# Designing a minibinder against MsrB

The target is the bacterial peptide methionine sulfoxide reductase MsrB.

Target sequence: MTDKIEKTDIEWRESLSDEQFHVCREKGTERAFSGAYWDEKSPGVYRCTGCGEALFSSMTKFDSGTGWPSFWAPLAEEAVGTQTDSTHGMVRTEVHCRRCGSHLGHVFADGPRPTGLRYCINSLSLQLDPQRDAD

Starting binder: DLDIDDEELEEELEEFLRAIEEMMRDAGGRSGENAREILAQARKLLKEFRQIVRVLKDGGDPELIRRFRRNFMNTIMELLRELRN

Folding the sequences together gives this model.
């Protein structure tokens, strides 16, 4: 189990780009089809931009047609946390990195089997750690 | 329960999938679109399983790897259960 990370906003701004800070710390959403990973198909592990924690893998990634990278499950249940988001009369479930609190996106109940879930995640919140060569 | 190593687990599941695919071919290919999608998903999981474990081992968190293996096995068993229906 990885210890939680706490930083001030100034410290986060020093380590994140302005766009990354807006998404990860201010709960922004990147524009559809603008991010690095909506059409990414390479195998690997998607890590938190803020702290490097392993969050999702290519194994659960699927093409949702939404313009954001989409996963039907996190890599492990404890990798992410959730919180109810009731903004503008709409109830959504916000998803964040459990370790550092970075906003990732939202999860919906309209996803594919086996879970029926769609984790709709900002590319700016992720960094792909690609597969290793076979030994 | 996942007490066996990753290679052995992958090999056993690949044998299972091949056996199921052979049974479906012997039944005249009438398995339907859902069964083909389930098998494709299961094969993707098997193809990537060892690769993902290798990436995770570099992180040095064996509890994360154990939980990933458990989630992987549960997912595969759920997919195979759907094929029997």
């Amino acid at each position: 189990m990885t210890d939680k990370i706490e930083k001030t906003d100034i410290e986060w701004r020093e380590s994140l780009s302005d766009e990354q800070f807006h998404v990860c710390r201010e709960k922004g959403t990147e524009r559809a089809f603008s991010g690095a990973y909506w059409d990414e198909k390479s195998p690997g592990v998607y890590r938190c931009t803020g702290c490097g924690e392993a969050l999702f893998s290519s194994m659960t990634k699927f093409d949702s047609g939404t313009g954001w990278p989409s996963f039907w499950a996190p890599l492990a249940e404890e990798a992410v946390g959730t919180q109810t988001d009731s903004t503008h009369g709409m109830v959504r479930t916000e998803v964040h990195c459990r370790r550092c609190g970075s906003h990732l996106g939202h999860v919906f109940a309209d996803g594919p089997r086996p879970t029926g879930l769609r984790y709709c995640i900002n590319s700016l919140s992720l960094q792909l750690d690609p597969q290793r060569d076979a030994d | 329960d996942l007490d066996i190593d990753d290679e052995e687990l992958e090999e056993e599941l690949e044998e299972f999938l091949r056996a199921i695919e052979e049974m479906m071919r012997d039944a005249g290919g009438r398995s339907g679109e859902n069964a083909r999608e389930i098998l494709a998903q299961a094969r993707k999981l098997l193809k990537e399983f060892r690769q993902i474990v290798r990436v995770l081992k570099d992180g040095g968190d064996p509890e994360l790897i154990r939980r990933f293996r458990r989630n992987f096995m549960n997912t595969i068993m759920e997919l195979l259960r759907e094929l029997r229906n």

All structures and outcomes here are computed, and none has been confirmed by experiment.

## Helix 2 against the target's Arg113, Trp72 and Met59

The first trial is Q41R, in the binder's helix 2, where Gln41 hydrogen-bonds to the backbone of target Arg113. The substitution is predicted to leave a poorer binder than the parent sequence, our best design so far. No reliable pose emerges, so contacts cannot tell us why.

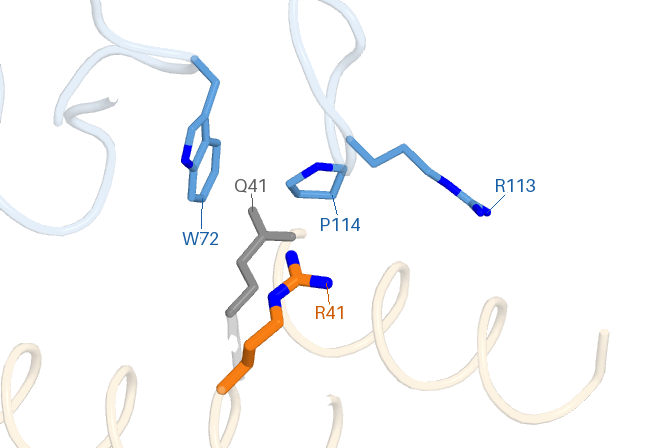
Q41R near target Trp72, Arg113 and Pro114, with the old side chain gray, the new one orange and target residues blue. Only one of the repeated predictions is pictured each time, with dashes for its possible hydrogen bonds; the discussion ignores those that don't recur across predictions.

One turn along, L45M replaces a leucine resting against target Met59 and Trp72. The change greatly helps predicted binding and is carried into the parent sequence. Methionine keeps the same partners, so I suspect its flexible, unbranched chain simply fits between them better.

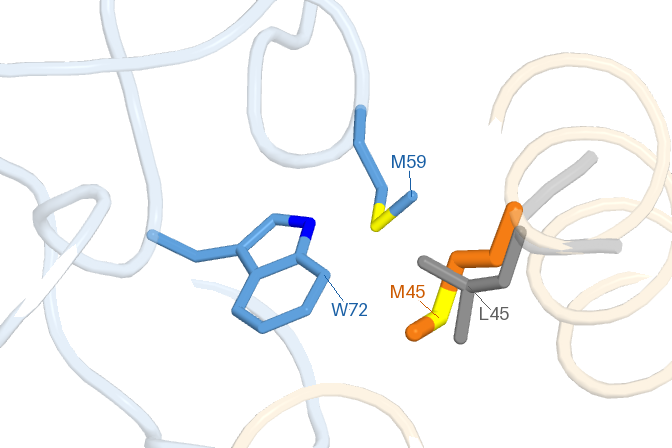
L45M beside target Met59 and Trp72.

Next, E48Q and F49M come together. Binder Glu48 hydrogen-bonds to target Ser58 and the Met59 backbone, while Phe49 also leans on Met59. Much predicted affinity is lost. The model finds no convincing pose, and this trial cannot apportion the blame.

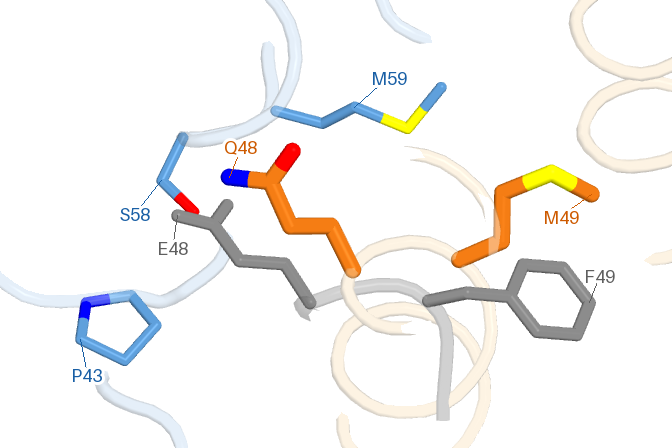
E48Q and F49M near target Pro43, Ser58 and Met59.

M45F puts an aromatic ring where the methionine meets target Met59 and Trp72. We get a far poorer predicted binder, without a dependable pose. The rigid ring may be too bulky here.

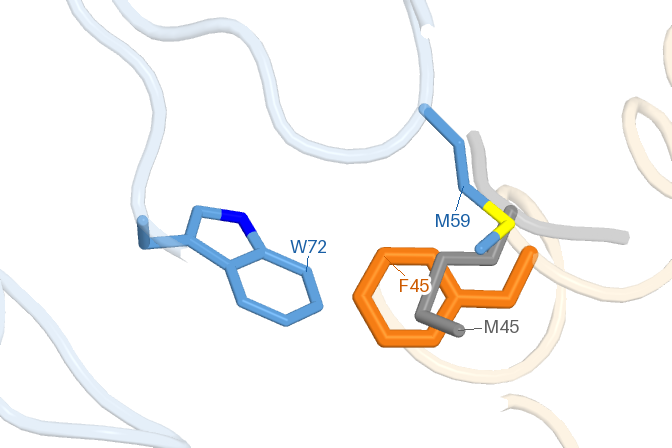
M45F beside target Met59 and Trp72.

## The surface around the target's Leu75 and Ser57

In helix 3, L64F enlarges a leucine that touches target Leu75. This badly hurts predicted binding. The ring reaches target Ala54 and Ala76 as well, but binder Leu56 loses target Leu75 and binder Arg54 loses target Arg132. The added bulk probably disturbs how helix 2 sits.

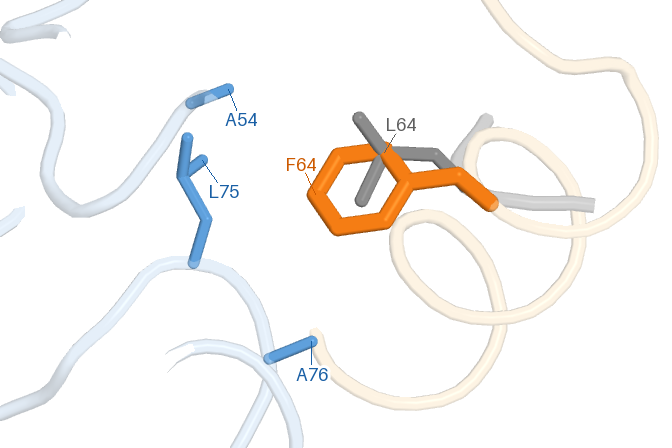
L64F among target Ala54, Leu75 and Ala76.

Back in helix 2, I52S replaces an isoleucine lying over target Gly44, Val45 and Ser57. Predicted affinity is essentially neither gained nor lost, and Ile52 stays. Serine hydrogen-bonds to Ser57, and binder Phe68 now touches that residue too, perhaps offsetting the lost packing and the hydrogen bonds that binder Lys44 and Glu48 give up to the target backbone.

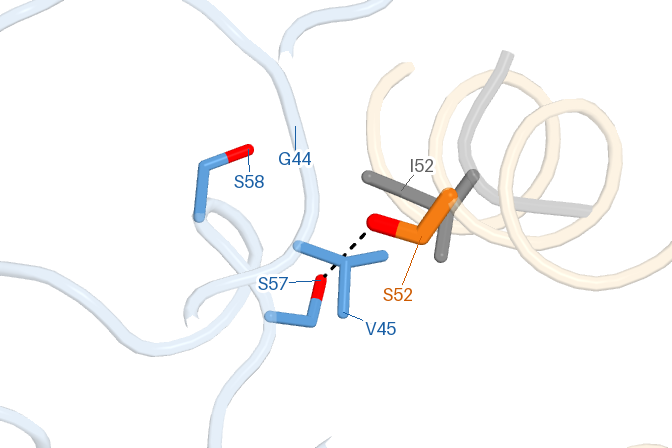
I52S near target Gly44, Val45, Ser57 and Ser58.

## Along helix 2, from the target's Trp72 to Val45

M45A cuts the side chain between target Met59 and Trp72 down to a methyl group. The result is predicted to be a poorer binder. Alanine still touches Met59 but falls short of Trp72, suggesting that length matters.

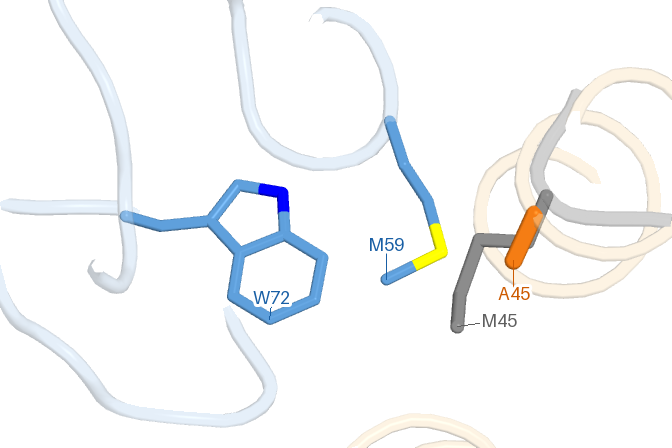
M45A beside target Met59 and Trp72.

Q41W swaps the glutamine bonded to the target's Arg113 backbone for tryptophan. The change sharply hurts modelled binding. The indole lies against target Trp72 and Pro114, but that hydrogen bond disappears, as do those from binder Lys44 and Glu48 to target Ser58. The new packing apparently cannot repay these polar losses.

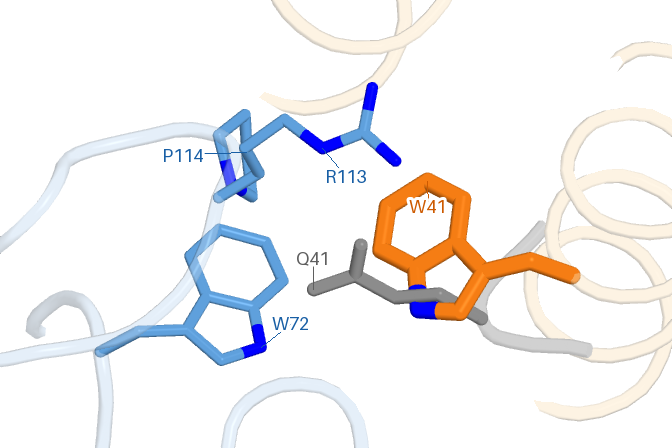
Q41W near target Trp72, Arg113 and Pro114.

E48D shortens the acid that bonds to target Ser58 and the Met59 backbone. Predicted affinity barely moves, and the parent sequence stands. Aspartate keeps the Ser58 bond, gives up the one to Met59 and touches target Pro43. Holding Ser58 may be enough.

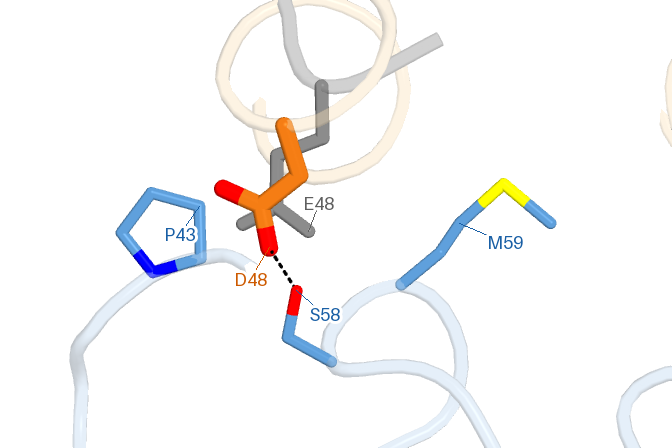
E48D near target Pro43, Ser58 and Met59.

M45I offers target Met59 and Trp72 a branched side chain in place of methionine. It is predicted to leave a much poorer binder. Both partners are retained, so the contacts explain little, though branching next to the backbone may suit neither the helix nor this space. Isoleucine and phenylalanine both fare worse than alanine, hinting that an awkward shape costs more than a gap.

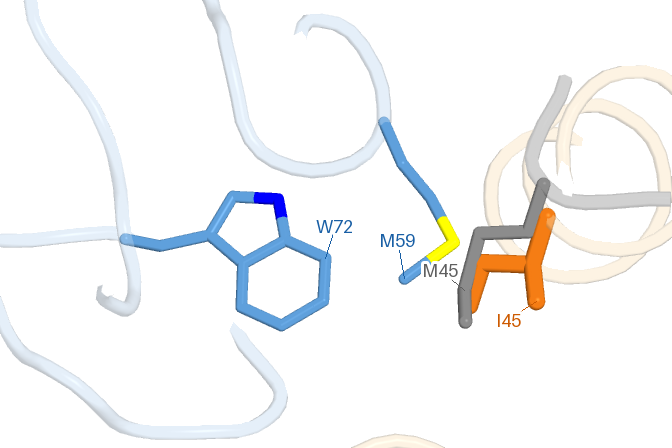
M45I beside target Met59 and Trp72.

Q41M and L56R are tried together, replacing the glutamine bonded to the target's Arg113 backbone and a leucine nestled against target Val45 and Leu75. The pair severely hurts predicted binding and yields no trustworthy pose. Losing a hydrogen bond or pushing a charge into a hydrophobic patch could each be responsible.

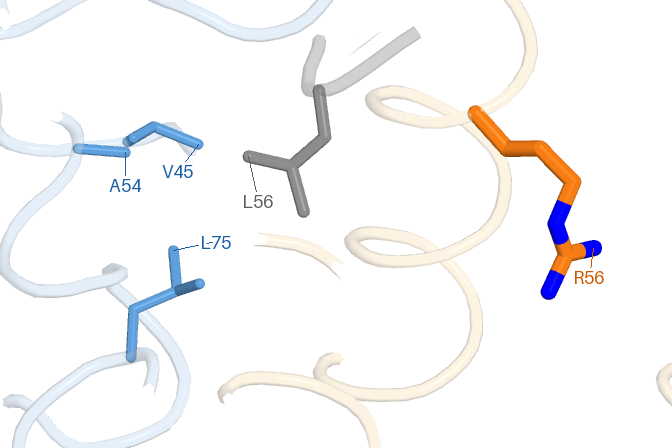
L56R near target Val45, Ala54 and Leu75, with the variant laid onto the earlier design's pose.

## The target's C-terminal tail and Arg113 loop

At the end of helix 2, D58R reverses the charge of an aspartate paired with target Arg132. Predicted affinity is gained, and the substitution joins the parent sequence. Arginine forms salt bridges with target Asp129 and Asp135 and a hydrogen bond to the Pro130 backbone. A long cation seems to suit this acidic stretch, despite Arg132 nearby.

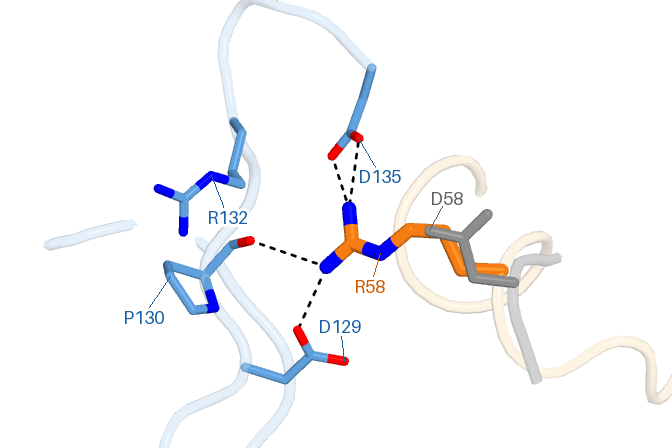
D58R among target Asp129, Pro130, Arg132 and Asp135.

I38L alters a binder side chain that rests against target Arg113. The binder is predicted to be practically unchanged, so Ile38 remains. Leucine makes the same contact, which probably asks little of side-chain shape.

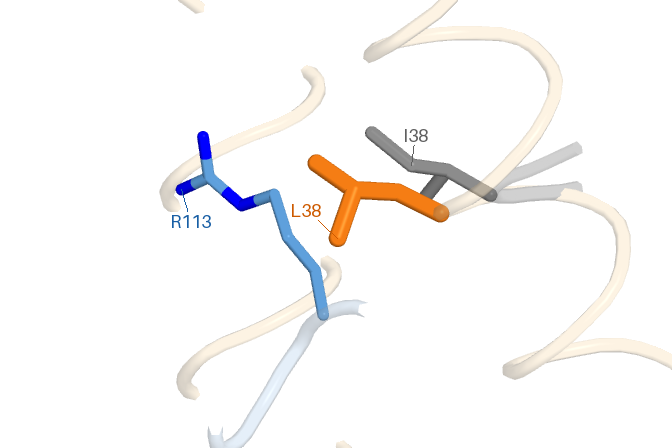
I38L beside target Arg113.

Q41R now returns together with T75L in helix 3. Binder Gln41 at this point touches target Trp72 and bonds to the Arg113 backbone, while binder Thr75 contacts target Trp72 and Pro114. The pair helps predicted binding, and both enter the parent sequence. Arg41 keeps the backbone bond and lies along target Trp72 and Pro112, and the new leucine also meets Trp72. Together they may enclose the indole better. Q41R alone did worse in an earlier background, and T75L is never tried alone, so neither can take the credit.

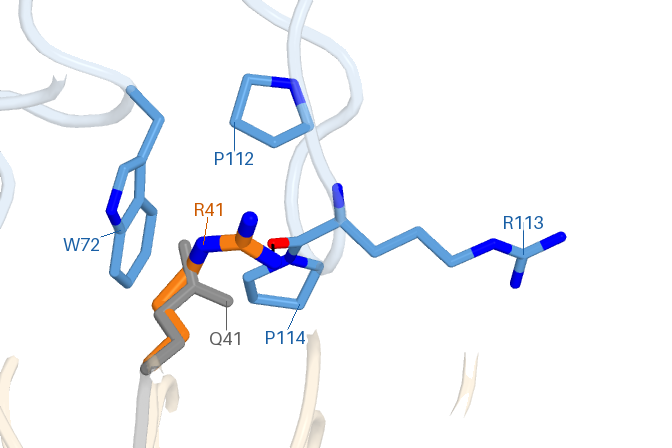
Q41R near target Trp72, Pro112, Arg113 and Pro114.

V55I adds a carbon to a valine touching target Val45, Asp129 and Gln131. Affinity is neither gained nor lost to any real degree in the prediction, and valine stays. Isoleucine also reaches target Gly44 and Pro130, but those contacts seem to add little.

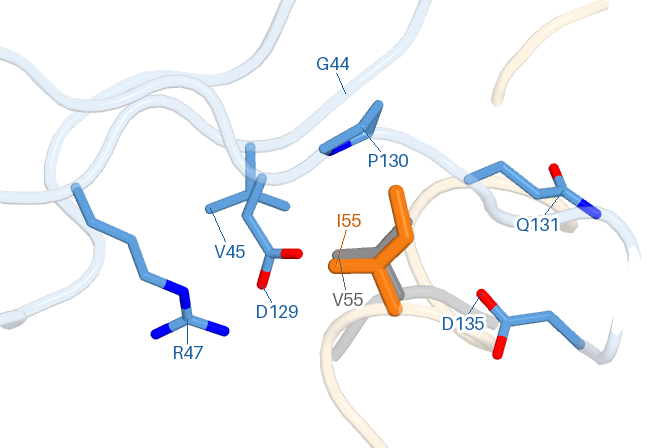
V55I near target Gly44, Val45, Asp129, Pro130 and Gln131.

The next trial combines V55I, at that same patch, with N34D, where the binder's asparagine only grazes target Arg113. Again the predicted binder is much as before, and neither is kept. Ile55 repeats its contacts and Asp34 forms a salt bridge with Arg113. An ion pair at the edge of the interface may be worth little in competition with water.

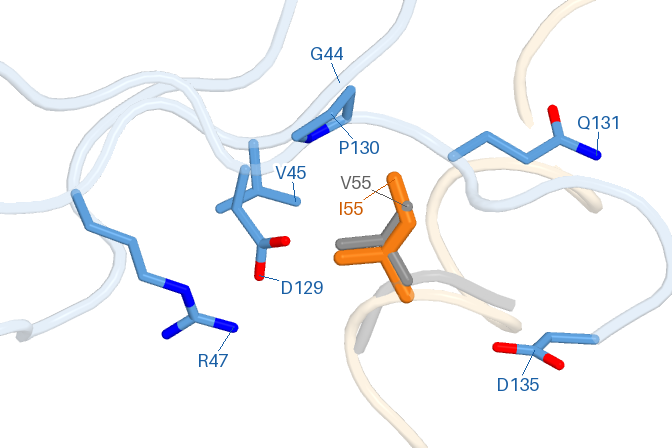
V55I, from the paired trial, near target Gly44, Val45, Asp129, Pro130 and Gln131.

## The target's Ser58 and Pro114

E48Q, now alone, removes the charge from the glutamate bonded to target Ser58 and the Met59 backbone. The change is about neutral for predicted binding, and Glu48 stays. Glutamine preserves these bonds, so the charge looks dispensable. That casts suspicion on F49M in the earlier pair, although the parent sequence has since changed.

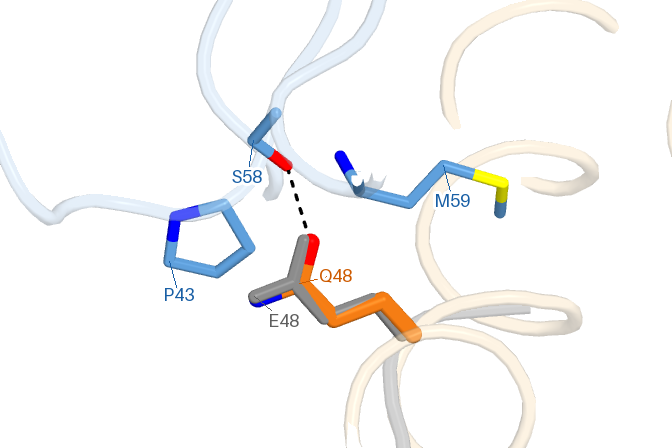
E48Q near target Pro43, Ser58 and Met59.

L79I modifies a helix 3 leucine lying against target Pro114. Predicted affinity holds roughly level, and leucine is retained. Isoleucine touches the same proline, which appears to accept either shape.

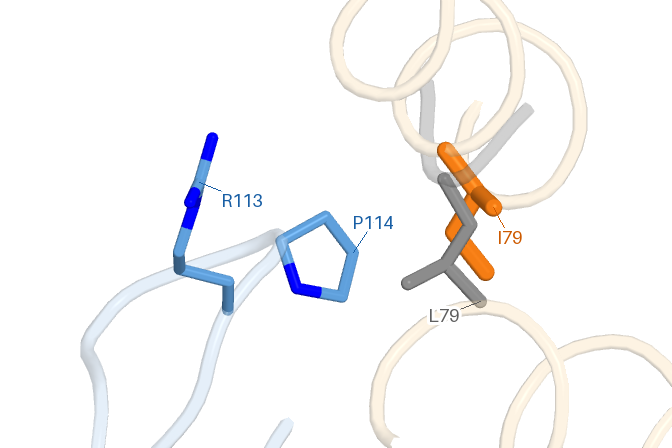
L79I near target Arg113 and Pro114.

## The interface as a whole

The best design carries Q41R, L45M, D58R and T75L. It is predicted to bind far better than the starting sequence, with a confidently modelled interface.

Final binder: DLDIDDEELEEELEEFLRAIEEMMRDAGGRSGENAREILARARKMLKEFRQIVRVLKRGGDPELIRRFRRNFMNLIMELLRELRN

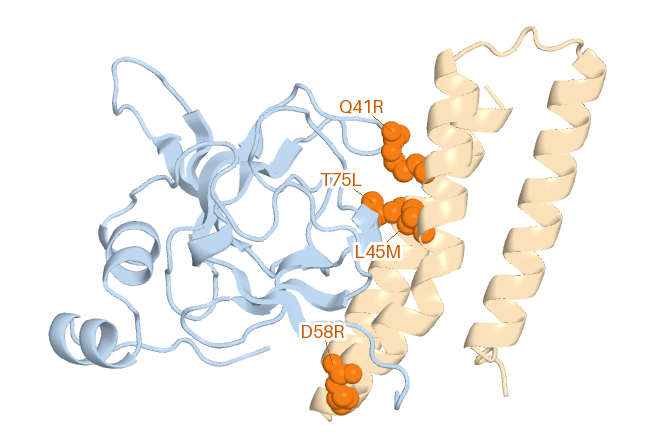
The final complex, with the target pale blue, the binder pale orange and side chains that differ from the start as orange spheres.

The predictions favor a binder that covers the target's Trp72 and Met59 with well-fitting nonpolar side chains. Binder position 45 is particularly selective, preferring methionine to branched, aromatic or tiny residues. Arg41 and Leu75 are favored as a pair around target Trp72, with position 41 still bonding to the target's Arg113 backbone. Binder Phe68 and Phe72 sit against Met59, though neither was varied.

Polar contacts complete the site. Binder position 48 appears to need a hydrogen bond to target Ser58, with or without a charge, and position 58 does better with arginine facing target Asp129 and Asp135. Binder positions 38, 55 and 79 tolerate conservative aliphatic swaps, and 52 even accepts serine. The predictions argue against large rings at binder positions 41, 45 and 64 and, more tentatively, against replacing Phe49 or putting a charge at 56.